# Nanobody mutations against a bacterial endonuclease-like protein

The nanobody covered a largely hydrophobic helix face, a neighbouring loop and an exposed strand edge on its target, a predicted bacterial endonuclease distantly related to archaeal Holliday junction resolvase. All structures and binding effects described here came from computation, and none was measured.

Target sequence: MSNFELQEKAVKAATRFIERKGYELLEAGWTSPEGTRIDLVANDEDTLVFIDVTATEYGEGGFEGGKVKRSDLEIAAASWLAGNSPDGEIQVRFDIIDMLVVSADRALLRHHINAFSCGVE

Starting nanobody: QVQLVETGGGLVQPGGSLKLSCAASGSLLDFIIMGWYRQAPGKQRELVATMLLEYIVNSEDSVKGRFTISRDNAKNTVYLQMNSLKPEDTAVYYCNANSRKNFNLHYWGQGTQVTVSS

This is the structural model for those sequences.
Amino acid sequence: MSNFELQEKAVKAATRFIERKGYELLEAGWTSPEGTRIDLVANDEDTLVFIDVTATEYGEGGFEGGKVKRSDLEIAAASWLAGNSPDGEIQVRFDIIDMLVVSADRALLRHHINAFSCGVE
Amino acid sequence: QVQLVETGGGLVQPGGSLKLSCAASGSLLDFIIMGWYRQAPGKQRELVATMLLEYIVNSEDSVKGRFTISRDNAKNTVYLQMNSLKPEDTAVYYCNANSRKNFNLHYWGQGTQVTVSS
């Protein structure tokens, strides 16, 4: 599976996961004018959540180097906020969803709420 | 050259409060990211609070609900209100900002000491 196809499937799976937790999806696969990206933007009640989704194939050798530095995610989030300008006193949060794809139909998922380390795990 | 100067540190009893100030030599509108970090002796520097533009980012669990970041654009000053202070909050607190024109350009203050002891 190509890295693009793996990431696309991972974002879709992460979307279903956060929606089951009650999050409201706002964006999927957003890219800033500067070329930085945010995999998901969602509301968790009164908190705006920027989510980095990382996927790795188990036992396939290649480890996806999709580490997103905290500073890159912060810059991308600031760009999104500048363009969308949400009203009121909202708080912002950064989450990581990492996925280990075991087979075509099986993946392990961990959700790291309020994470500032955007390293690949 | 932009300068950041922290003030407001000091000695306080557990359960007390302090408000730190970070005065910028230029306009806060020239920054896209601003934040507070702390470093206790023998430990790595850790993030305490961040603003993206005027939006507050949730703090780390250890300070959640006790520390609040804010800004006053007219005074070119960023604040950290610290409540319910614990001995574990003892550290040097630093202000940091990223330039809006060059996102890789960071400015750091010299720090202000906060000591929480009975």

Numbering runs sequentially along each chain, without an antibody scheme. Every mutation was in the binder, and each mutant was compared with the working design, the best found up to that point.

## 1. Positions 52 and 57

The first mutant changed leucine 52 to methionine and valine 57 to phenylalanine, both in CDR2. Leu52 had rested against the target's Glu74, Ala77, Leu81 and Phe94, and Val57 against its Val92 and Phe94. Predicted binding was far weaker, with no reliable placement of the nanobody. Crowding near the target's Phe94 was plausible, but this pair could not show which mutation mattered.

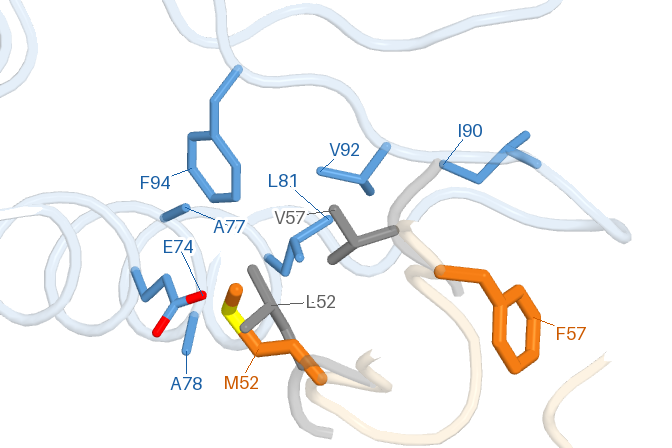
Leucine 52 to methionine and valine 57 to phenylalanine, overlaid on the earlier pose, with old side chains gray, new ones orange and target residues, including Leu81 and Phe94, blue. These views use one predicted model apiece and draw its polar contacts as dashes; the text counts only contacts that most of the models share.

## 2. Positions 52 and 55

Leucine 52 to isoleucine was paired with tyrosine 55 to threonine. Leu52 had bridged the target's helix and strand, while Tyr55 had lain against target Leu81, Pro86 and Ile90 and hydrogen-bonded to the Pro86 backbone. The modelled interaction got much weaker, leaving the pose uncertain. Threonine was probably too short to replace tyrosine, although the mutations were not separated here.

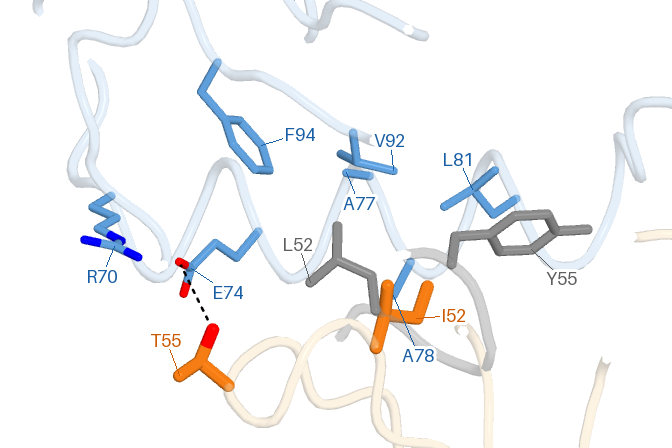
Leucine 52 to isoleucine and tyrosine 55 to threonine, with target Glu74, Leu81 and Phe94.

## 3. Positions 55 and 59

Next came tyrosine 55 to proline with serine 59 to isoleucine. Tyr55 had contacted the target's Pro86 loop, and the backbone of Ser59 had hydrogen-bonded to target Asn114. By the model, this mutant was far less likely to bind, and it had no dependable pose. Proline removed the aromatic ring and may have distorted CDR2; the isoleucine's share was unknown.

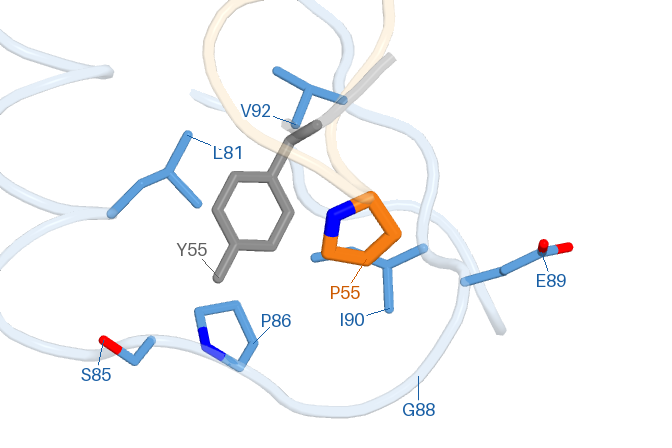
Tyrosine 55 to proline, overlaid on the earlier pose, near target Leu81, Pro86 and Ile90.

## 4. Position 98

Asparagine 98 to arginine altered a CDR3 residue that had made no consistent contact with the target. Predicted affinity rose, and this became the working design. Arg98 lay against the target's Ile75, suggesting that its longer side chain reached helix surface that asparagine could not.

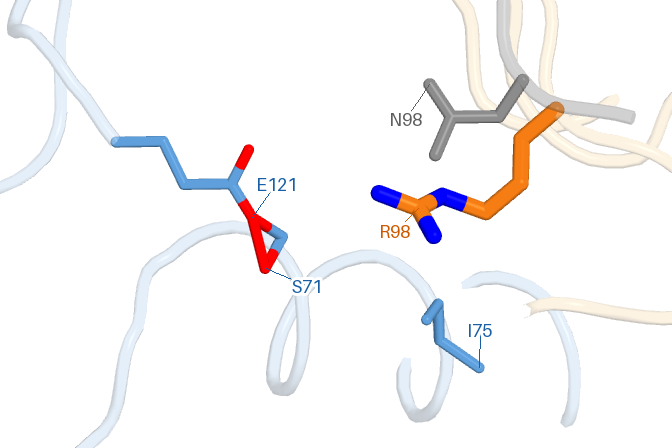
Asparagine 98 to arginine, with target Ser71 and Ile75.

## 5. Position 52

Leucine 52 to isoleucine was tried alone, at the position touching target Glu74, Ala77, Leu81 and Phe94. Predicted binding was about the same, and leucine stayed. Ile52 exchanged target Ala77 for Ala78, while the binder's Ile32 lost target Ala78 and its Ile33 and Arg98 lost target Ile75. An aliphatic side chain of equal size apparently sufficed, pointing to threonine as the likelier problem in mutant 2.

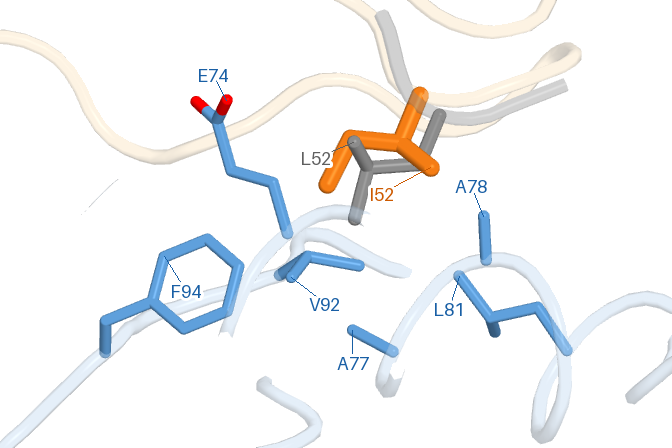
Leucine 52 to isoleucine, with target Ala77, Ala78, Leu81 and Phe94.

## 6. Position 52

Leucine 52 to glutamate put an acid where leucine had met target Glu74 and its hydrophobic neighbours. Predicted affinity fell sharply, and no convincing complex emerged. Burying a negative charge beside another was probably costly.

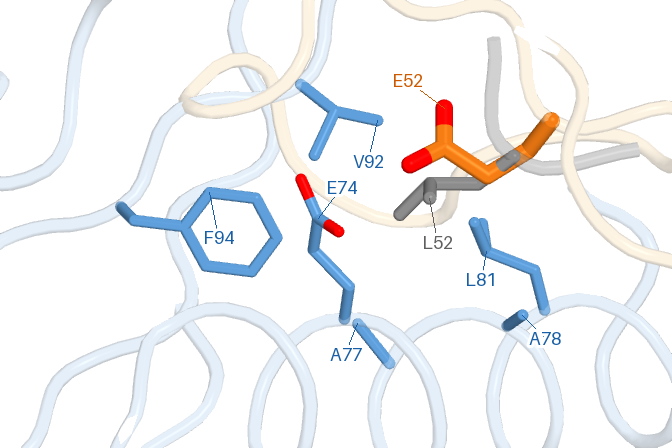
Leucine 52 to glutamate, overlaid on the earlier pose, near target Glu74, Leu81 and Phe94.

## 7. Position 57

Valine 57 to isoleucine added a methylene group to the residue facing target Val92 and Phe94. The mutant was predicted to bind far more weakly, without a settled pose. Space seemed tight here, perhaps because both flanking binder residues, Ile56 and Asn58, were held to target Val92 by backbone hydrogen bonds.

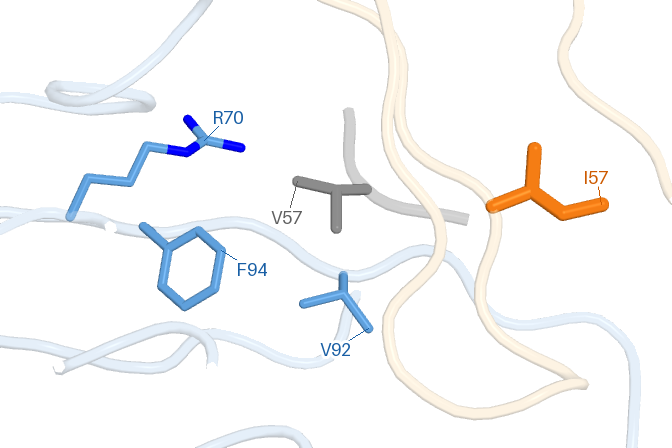
Valine 57 to isoleucine, overlaid on the earlier pose, near target Val92 and Phe94.

## 8. Position 57

Valine 57 to phenylalanine placed an aromatic ring at the same contact with target Val92 and Phe94. The modelled interaction became much weaker, and the binder's position was unresolved. This also suggested limited room, and phenylalanine alone could have accounted for the result of mutant 1.

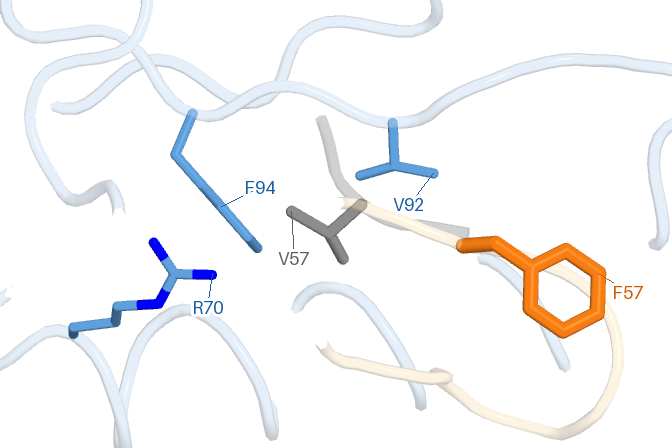
Valine 57 to phenylalanine, overlaid on the earlier pose, beside target Val92 and Phe94.

## 9. Position 52

Leucine 52 to phenylalanine enlarged the side chain between target Glu74, Ala77, Leu81 and Phe94. Binding became far less likely in the model, which found no trustworthy arrangement. A rigid ring probably could not fit the space that accepted leucine and isoleucine.

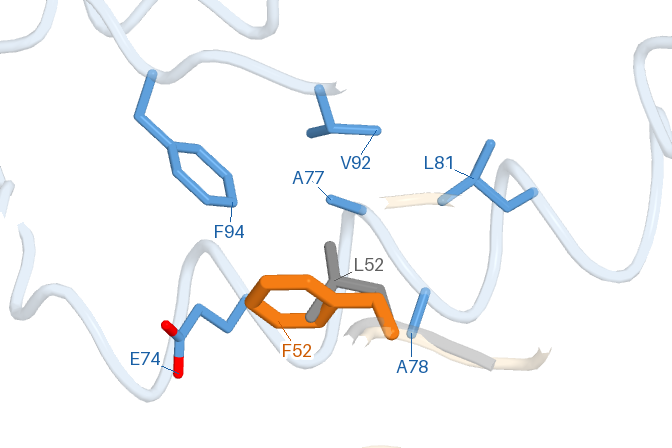
Leucine 52 to phenylalanine, overlaid on the earlier pose, near target Ala77, Leu81 and Phe94.

## 10. Positions 54 and 103

This mutant combined glutamate 54 to arginine in CDR2 with phenylalanine 103 to leucine in CDR3. Glu54 had lacked a lasting target contact, while Phe103 had touched target Glu34 and Ile75. Predicted binding was stronger, and both mutations entered the working design.

Arg54 hydrogen-bonded to the target backbone at Pro86 and Gly88, and Leu103 kept only the Ile75 contact. The binder's Arg98 left target Ile75 and formed a salt bridge with target Glu74. Binder Thr50 gained a hydrogen bond to target Arg70, binder Ile33 took over target Ala78 from Ile32, and binder Leu52 lost target Phe94. The new polar contacts may have explained the gain, but neither mutation was tested alone.

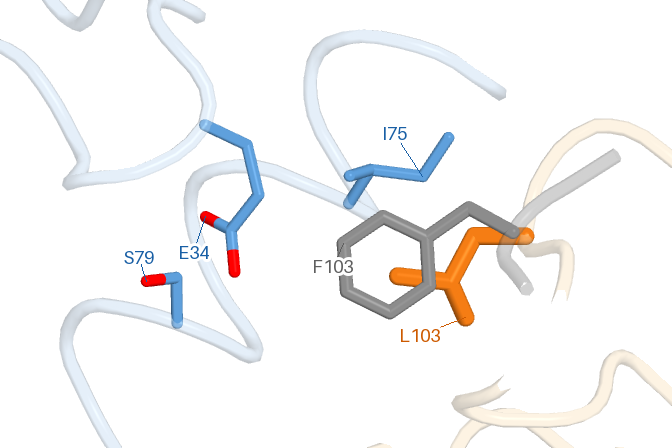
Phenylalanine 103 to leucine, with target Glu34 and Ile75.

## 11. Position 55

Tyrosine 55 to serine shortened the residue that had covered target Leu81, Pro86 and Ile90. Predicted affinity dropped steeply, with no credible pose. Serine retained a hydroxyl but presumably could neither fill the hydrophobic space nor reach the target's Pro86 backbone.

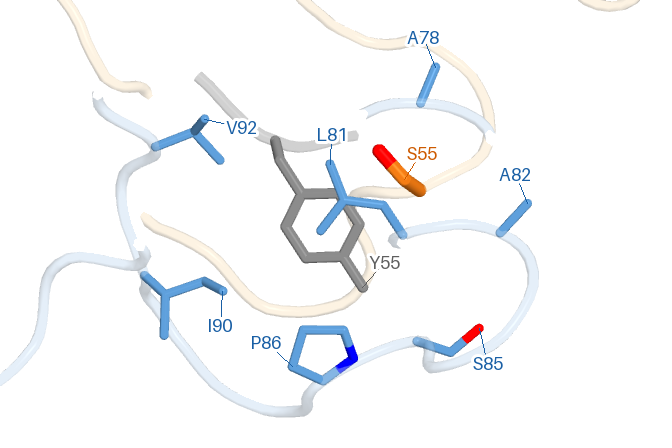
Tyrosine 55 to serine, overlaid on the earlier pose, near target Leu81, Pro86 and Ile90.

## 12. Position 55

Tyrosine 55 to leucine offered a purely aliphatic group where tyrosine had both packed and hydrogen-bonded against the target's Pro86 loop. Much weaker binding was predicted, and the complex was ill-defined. Hydrophobicity alone appeared insufficient, so the ring, its hydroxyl or both probably mattered.

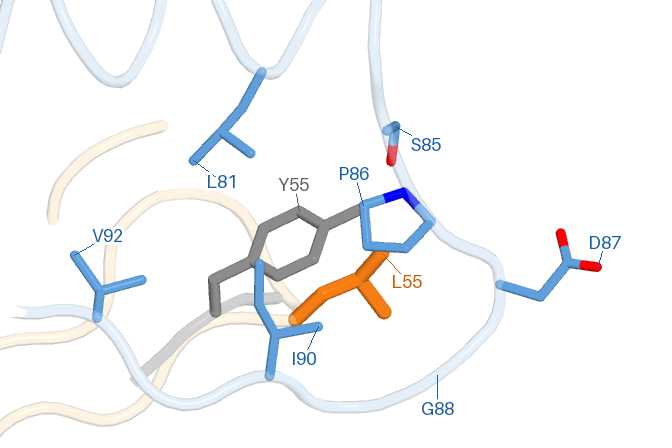
Tyrosine 55 to leucine, with target Leu81, Pro86 and Ile90.

## 13. Positions 53 and 56

Leucine 53 to phenylalanine accompanied isoleucine 56 to leucine. Leu53 had touched target Leu81 and Ala82, and Ile56 had paired backbone to backbone with target Val92. The mutant was predicted to bind more weakly. Phe53 added target Ala78 and Leu56 preserved the backbone bond, but binder Leu52 lost target Glu74. These contacts did not clearly explain the decline or identify its source.

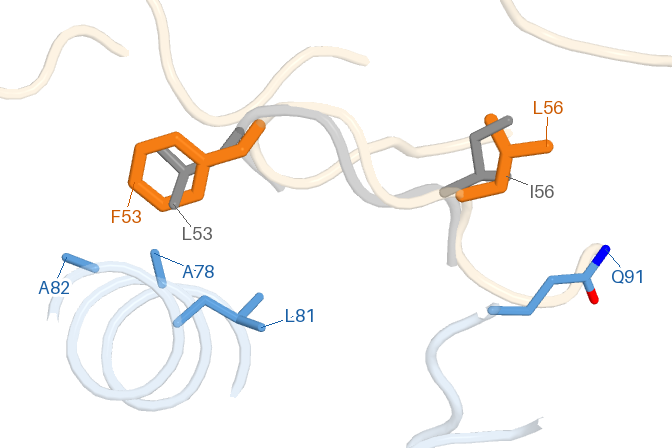
Leucine 53 to phenylalanine and isoleucine 56 to leucine, with target Ala78, Leu81, Ala82 and Gln91.

## 14. Positions 52 and 98

Leucine 52 to glycine was combined with arginine 98 to glutamine. Leu52 had rested on target Glu74, Ala77 and Leu81. Arg98 had formed the salt bridge with target Glu74 and lain against target Ser71, hydrogen-bonding to its backbone. The modelled interaction weakened greatly, and no clear pose remained. A cavity at 52 or the lost charge at 98 could have been responsible.

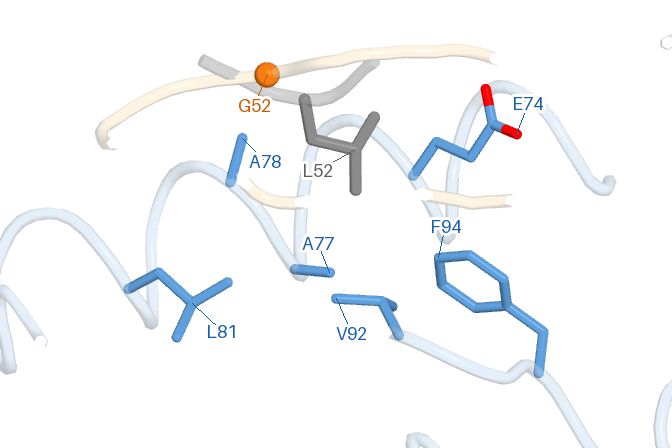
Leucine 52 to glycine, with target Glu74, Ala77 and Leu81.

## 15. Positions 52 and 57

Leucine 52 to phenylalanine and valine 57 to isoleucine altered the contacts with the target's helix and with its Val92 and Phe94, respectively. The model made this mutant far less likely to bind and could not place it reliably. Each enlargement had been unfavourable alone, and crowding probably persisted.

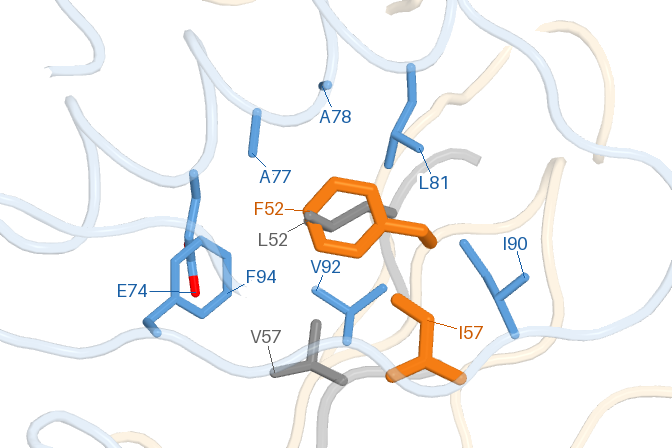
Leucine 52 to phenylalanine and valine 57 to isoleucine, with target Leu81, Val92 and Phe94.

## 16. Positions 32 and 33

In CDR1, isoleucine 32 to leucine came with isoleucine 33 to threonine. Ile32 had only grazed target Ala78, whereas Ile33 had packed against target Glu74, Ile75 and Ala78. Predicted affinity fell a long way, leaving the binding mode undetermined. The smaller, more polar threonine was the likelier cause, though it was not isolated.

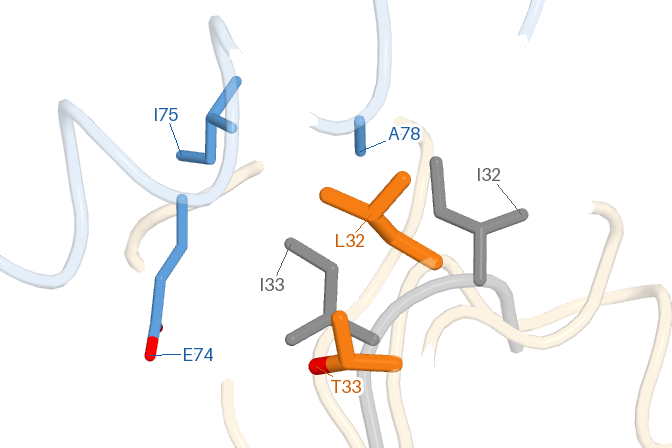
Isoleucine 32 to leucine and isoleucine 33 to threonine, overlaid on the earlier pose, near target Glu74, Ile75 and Ala78.

## What the target wants

Mutant 10 was the best design, carrying asparagine 98 to arginine, glutamate 54 to arginine and phenylalanine 103 to leucine. It was predicted to bind far more tightly than the starting nanobody, with moderate confidence in its interface.

Final nanobody: QVQLVETGGGLVQPGGSLKLSCAASGSLLDFIIMGWYRQAPGKQRELVATMLLRYIVNSEDSVKGRFTISRDNAKNTVYLQMNSLKPEDTAVYYCNARSRKNLNLHYWGQGTQVTVSS

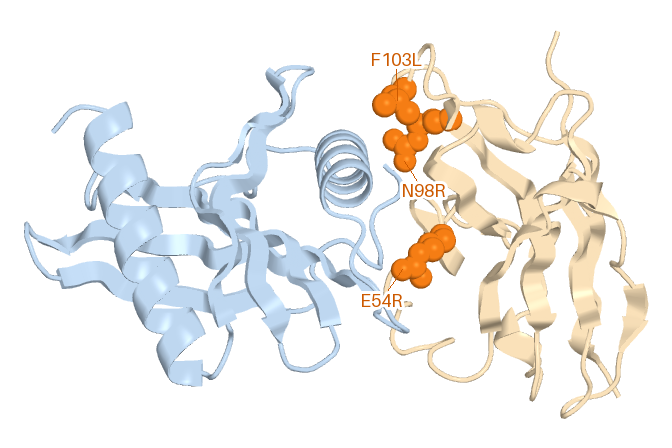
The final complex, with the target pale blue, the binder pale orange and side chains that differ from the start as orange spheres.

The predictions favoured a closely fitted CDR2 core: leucine or isoleucine at 52 against the target helix, tyrosine at 55 against the target's Pro86 loop, and valine at 57 against target Val92 and Phe94. Binder residues 56 and 58 paired with the target strand through their backbones, while Ile33 and Leu53 covered more of the helix.

Around that core, the model favoured arginine at 98, within reach of target Ser71 and Glu74. Arginine at 54, bonding to the target loop's backbone, and leucine at 103, on target Ile75, were supported only as a pair. The predictions argued against an acid or aromatic ring at 52, enlarging valine 57, and replacing tyrosine 55 with a small or aliphatic residue.